Editing a minibinder against farnesyl diphosphate synthase

The target was farnesyl diphosphate synthase from Pseudomonadota.

Target sequence: MTTACETLRWDAARLSSWSEPLLARVESALSEWVGVDAPVLLGDAMRYAVLDGGKRLRPLLVLAASEAVGGHAEAALRAACAVELIHAYSLVHDDLPCMDNDVLRRGKPTVHVKFGEADALLAGDALQALAFELLTPDGTSISPVVQATLCRLLARAAGSQGMAGGQAIDLASVGVALTEAELRNMHRLKTGALLQGSVEMGAACGNTLAPQTLAALRDYGAAIGLAFQVVDDILDVIADSETLGKTAGKDAASDKPTYVSLLGLDGARAQARQLLAQALEALDRSALADTGALRALAHMVVDRDR

Starting binder: MRILELLGLGGRITEEDYDEAMAEYQRRGLRLAARIVDDGDPEAARDLRILKRLYRRVRWYYKANR

Predicted structure:
């Protein structure tokens, strides 16, 4: 029997035709808002951190959720940019020598390598502040209630009860063997909170939702957030195996517990598929008329090969 | 080379050893990053991934034995 999910599934061409103009709008807005009139080299560092962006999954989740609820267009664009600024800031700070100590990201030098540690720290600070400034614009038709709700959602997703809390647990766990439950909780916060927050922010751009609909979107976001990390771990093992041969992913005393190290490669793959099913079932419970973009993004997260 | 010595010897990694490993990682990592950026060198990209993994193993052992 063909499920509703199968009959509504977008192919790659439809996902691209939906996402490409939206990403162009997000990229244009980021270029116009980030680092303009900032002093000294701060603007250059902020722009360097943001404008060489990746897939922009978090903005797409905001825009897809807003579309599903008929959200305010300017609010959705600003929320999409704000969540991406938070994501970018977190990468700048995480790459610092006192944190993960990375020298390359997406094929180019990390911000502190190019601009120095102090300027990288300041760039991360400024990106976070700008994210909240974007949510509270002057001379706007966005209601103050929507603005306040977006700020609260982003602050909770990014703060000590979300992304920053997860990063703190991750740092404290270096040298500690984590259980699966502990790993799941760390990643729920470190990676999952901002992805779930993206969905919630998109939903907040519309009218007040029925409790069932809001709960379903939160469940969708939680499932996608965890699936994203499970797939990252799978892809890392595959890449390491191709580079390092048989030794990839075998050292249980490694500096990074992963879903693959805990569940094995086949177990991690099964978990990713189960999380996809959970996300799609949550959308079925939402009672929203058109969740096609959200469904396509869930498939994209789990089915990616890179 | 110091990173490999630390992983091969099995002894406790001191703060001084960890500082040396971090400096070696940064120095070698920057050279590899330059080859990736300037030359598009796929061998340098592979070597940087290996170097990062080895450095992170040193970090793990240092933190585990603190």

Nothing was measured in a lab: every structure and every effect came from computational prediction.

The first variant changed R to Q at position 53 and W to L at position 60, both in the binder's third helix. It ranked lower than the starting design, which remained the incumbent. R53 had rested against target L244, while W60 had covered target V174, G175, V176, S254 and D255 and hydrogen-bonded to the S254 backbone. Leucine may have been too small to span that patch, but the variant could not be placed reliably, and either edit could have been responsible.

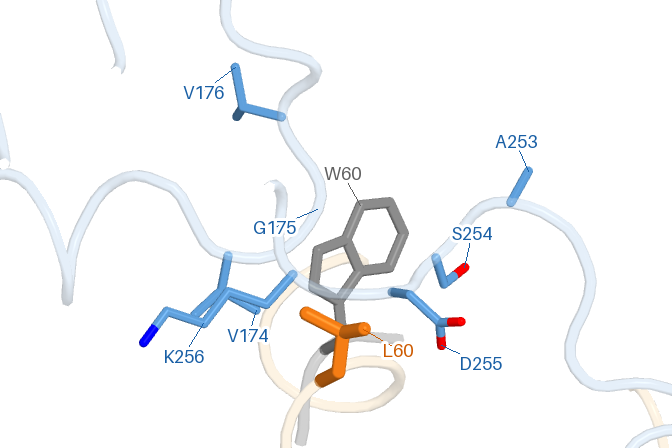
W to L at position 60, with the old side chain gray, the new one orange and target residues, including V174, G175 and D255, blue. Here and below, any dashes link polar atoms that lie close in one sampled model; the text follows the consensus of the predictions, so the two can differ.

Next came G to A at position 29, W to R at 60 and K to Y at 63. Predicted binding was essentially unchanged, and the incumbent stayed. In the second helix, A29 settled against target V103, which glycine had only grazed. R60 gave up much of tryptophan's coverage but formed a salt bridge and a backbone hydrogen bond with target D255, while Y63 kept lysine's contact with target V174. Gains and losses may have cancelled.

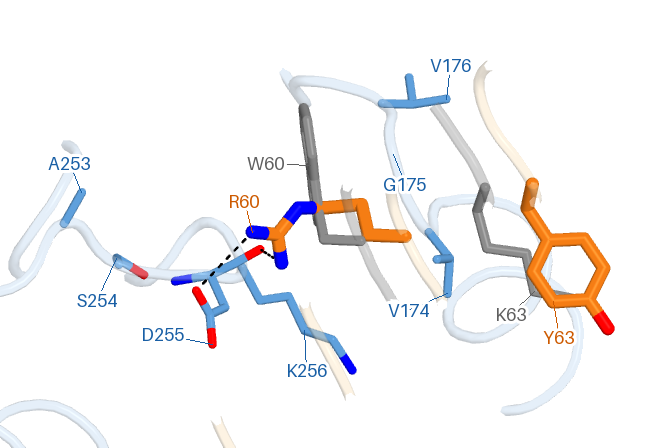
W to R at position 60 and K to Y at 63, beside target V174, G175 and D255.

Changing R to K at position 53 and Y to S at 55 also left the ranking about level, and neither edit was kept. K53 still touched target L244 and added a salt bridge to D240. Two hydrogen bonds disappeared, from binder Y55 to target N101 and from binder R49 to target T243, so neither seemed indispensable here.

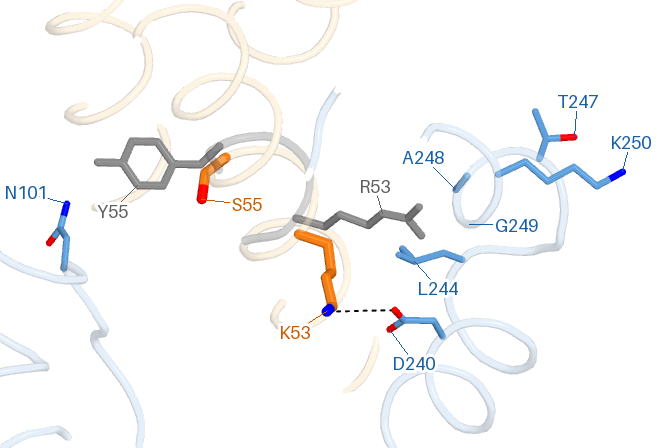
R to K at position 53 and Y to S at 55, with target N101, D240 and L244.

The third-helix pair of L to M at position 48 and K to D at 52 was computed to be strongly unfavorable. L48 had lain against target L104, and K52 had formed a salt bridge with target D102. Aspartate would set one negative charge against another, a plausible cause, although there was no dependable model of the complex and the methionine was not tested separately.

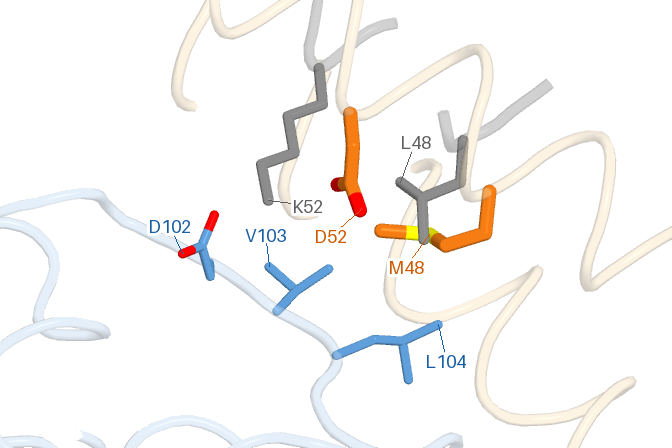
L to M at position 48 and K to D at 52, with target D102, V103 and L104.

With L to K at position 48 and R to Q at 49, predicted binding was sharply reduced. The old residues had supplied a hydrophobic contact with target L104 and a hydrogen bond to target T243. Where the new ones would sit was uncertain, but burying a charged lysine against leucine is generally costly.

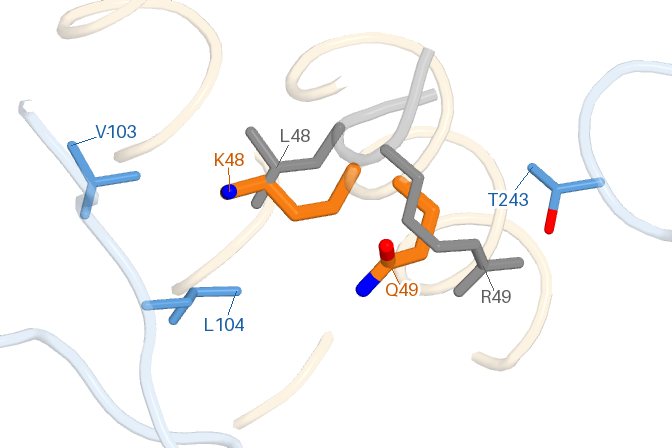
L to K at position 48 and R to Q at 49, near target V103, L104 and T243.

A variant with I to V at position 36 and R to Y at 49 ranked higher and became the incumbent. The smaller V36 preserved the contact with target L104. Y49 exchanged arginine's hydrogen bond to target T243 for one to D240, and lay against both D240 and L244. Tyrosine offers a ring and a hydroxyl to this partly hydrophobic, partly acidic helix, which probably helped, though the valine may have contributed.

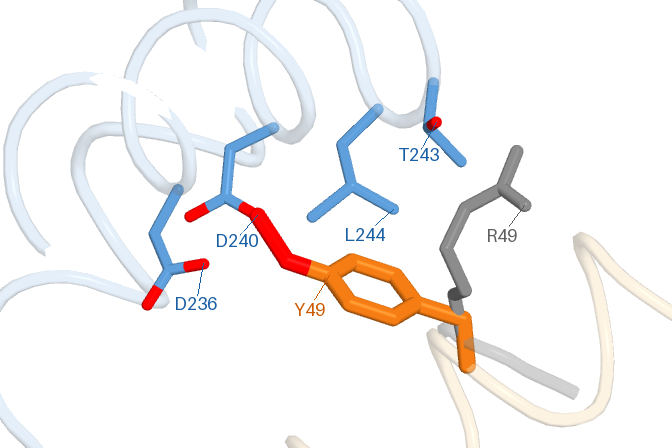
R to Y at position 49, with target D236, D240, T243 and L244.

Three third-helix edits followed: R to E at position 56, Y to R at 61 and K to Y at 63. Predicted binding improved, and all three were carried forward. E56 lost arginine's salt bridge to target D102 and its hydrogen bond to the D100 backbone. R61 made no consistent contact where tyrosine had brushed target S254, and Y63 met target V174 as lysine had. These contacts did not explain the gain.

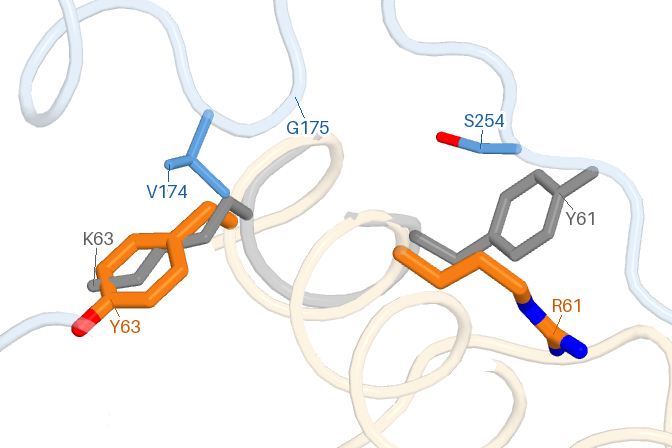
K to Y at position 63 and Y to R at 61, with target V174, G175 and S254.

In the second helix, M to V at position 22 and G to A at 29 were computed to be favorable, and both joined the incumbent. Position 22 only skimmed target N101 before and after, whereas alanine's methyl group reached target V103. Alanine also favors a helix more than glycine does. It offered the clearer explanation, but it was never tested alone and had earlier appeared in a variant that ranked level.

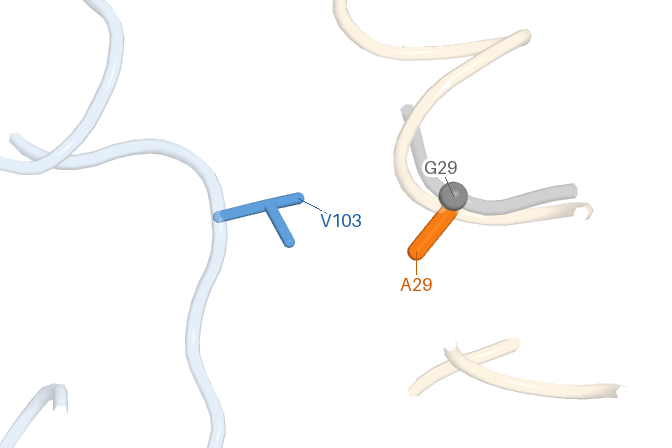
G to A at position 29, next to target V103.

Combining L to K at position 48, K to E at 52 and Y to Q at 63 gave a variant that ranked far lower, with no reliable bound arrangement. In the incumbent, L48 touched target V103 and L104, K52 engaged target D102 and the D100 backbone, and Y63 met target V174. As before, a charge facing the hydrophobic pair or an acid facing D102 could have disrupted the fit to this loop.

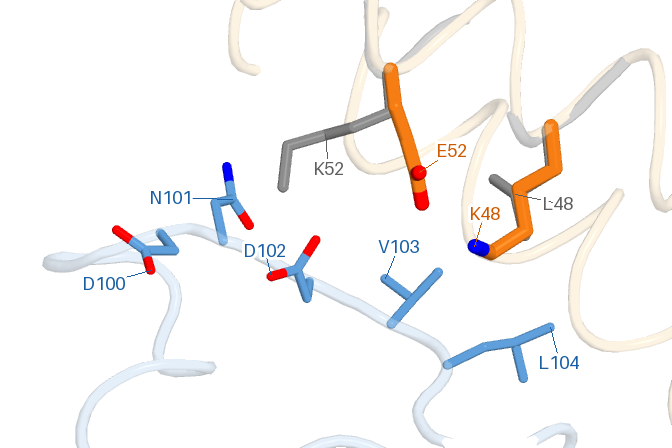
K to E at position 52 and L to K at 48, laid onto the earlier design's pose beside target D100 through L104.

Predicted binding fell with Y to W at position 49 and R to F at 57. W49 kept tyrosine's neighbors, target D240, T243 and L244, but lost the hydrogen bond to D240. F57 spread from target A252 to G249 and A253 as well. Elsewhere, binder I50 gained target T243, binder W60 lost target D255 and K256, and binder R53 came near the similarly charged K256. The missing hydrogen bond and these disturbances may have outweighed the added packing.

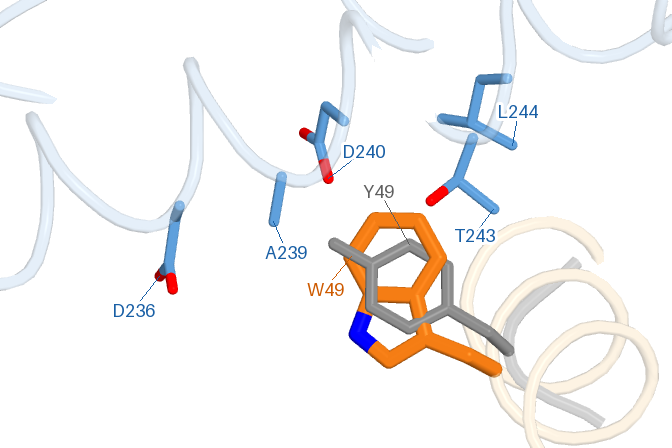
Y to W at position 49, with target D240, T243 and L244.

Another variant carried L to K at position 30, L to K at 48 and R to Y at 57. It ranked far below the incumbent and could not be positioned with confidence. L30 had touched target V103 and V113, L48 target V103 and L104, and R57 target A252. Two lysines probably suited the hydrophobic patch poorly. Every variant with K48 had fared badly, though always with other edits present.

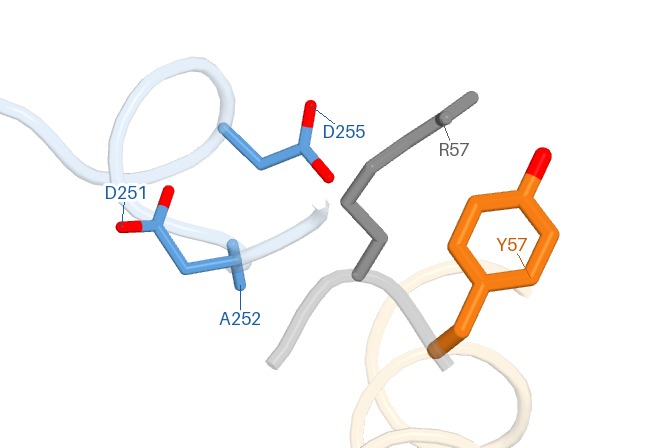
R to Y at position 57, near target D251, A252 and D255.

Reverting Y to R at position 49, together with W to R at 60, was computed to be unfavorable. R49 returned to hydrogen-bonding with target T243 and let go of D240 and L244. R60 retained only target D255, where tryptophan had bridged the V174 to V176 and D255 to P257 stretches. Arginine at 60 had been tolerated earlier, when it formed a salt bridge and had different companion edits, so its cost may have depended on context.

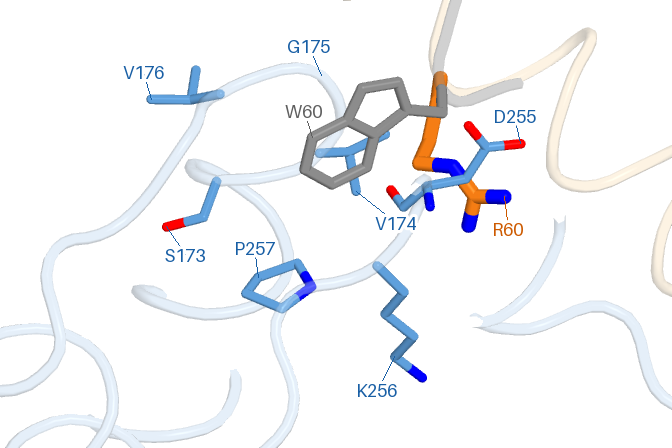
W to R at position 60, with target V174, G175, D255 and P257.

The edits Y to K at position 25 and Y to N at 49 greatly reduced predicted binding. K25 kept the hydrogen bond to the backbone of target N101 but lost the ring's packing, and N49 made no lasting contact. Binder K52 also lost its bond to target D100, and binder W60 its contact with target P257. New interactions, including a salt bridge from binder R61 to target D255, apparently could not replace what the two rings had provided.

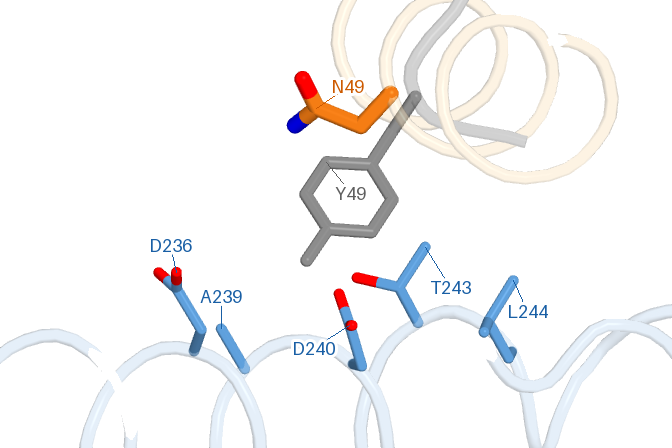
Y to N at position 49, with target D240, T243 and L244.

Changing Y to H at position 25, L to I at 30 and A to N at 33 lowered the ranking steeply. These second-helix residues had met the target at N101, at V103 and V113, and at L104, respectively. No trustworthy placement emerged, so the cause remained open, but a larger, polar asparagine would plausibly fit poorly against L104.

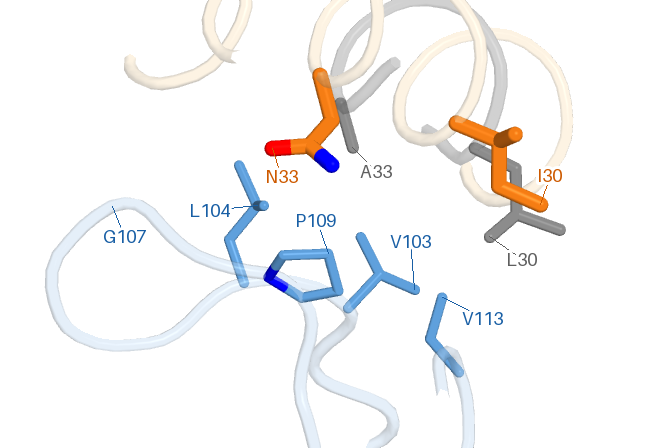
A to N at position 33 and L to I at 30, with target V103, L104 and V113.

A variant with V to Y at position 22 and A to K at 33 was computed to be strongly unfavorable, and its binding geometry was unresolved. V22 had scarcely reached target N101, while A33 had sat against target L104. Either larger side chain could have crowded the interface, although the poor showing of both variants edited at 33 suggested a preference for a small, nonpolar residue there.

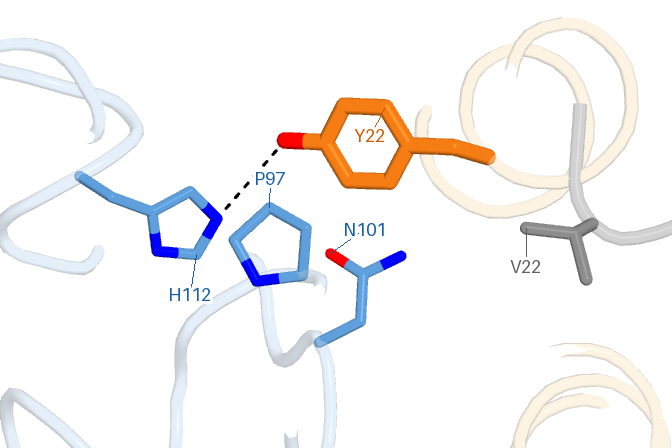
V to Y at position 22, near target P97, N101 and H112.

The best design overall was the incumbent left by the eighth variant. It ranked far higher than the start and had a confidently predicted interface. It carried M to V at position 22, G to A at 29, I to V at 36, R to Y at 49, R to E at 56, Y to R at 61 and K to Y at 63.

Final binder: MRILELLGLGGRITEEDYDEAVAEYQRRALRLAARVVDDGDPEAARDLYILKRLYERVRWRYYANR

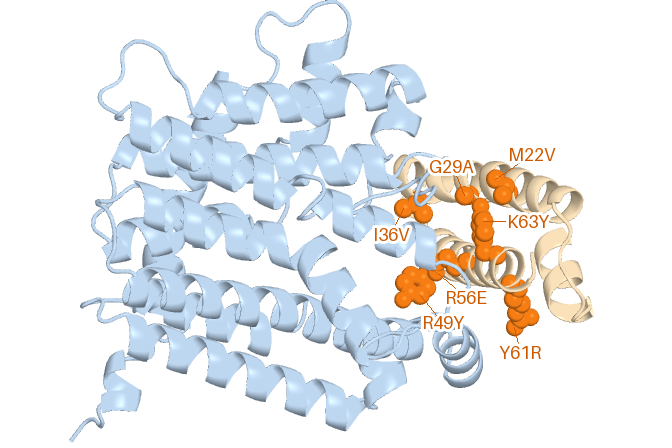
The final complex, with the target pale blue, the binder pale orange and the side chains that differ from the start as orange spheres.

The predictions favored a nonpolar binder face against target V103, L104, P109 and V113, built from alanines at 29 and 33, leucines at 30 and 48, and valines at 36 and 37. Beside it, they favored tyrosine at 25 against target N101 and a positive residue at 52 for target D102. Tyrosine was the preferred residue at 49, combining a hydrogen bond to target D240 with packing against T243 and L244, and tryptophan at 60 gave the broadest coverage around target V174 and D255. Because edits always came in groups, the warnings are inferences: the predictions argued against lysine at 30, 33 or 48, an acid at 52, and replacing the tyrosines at 25 and 49.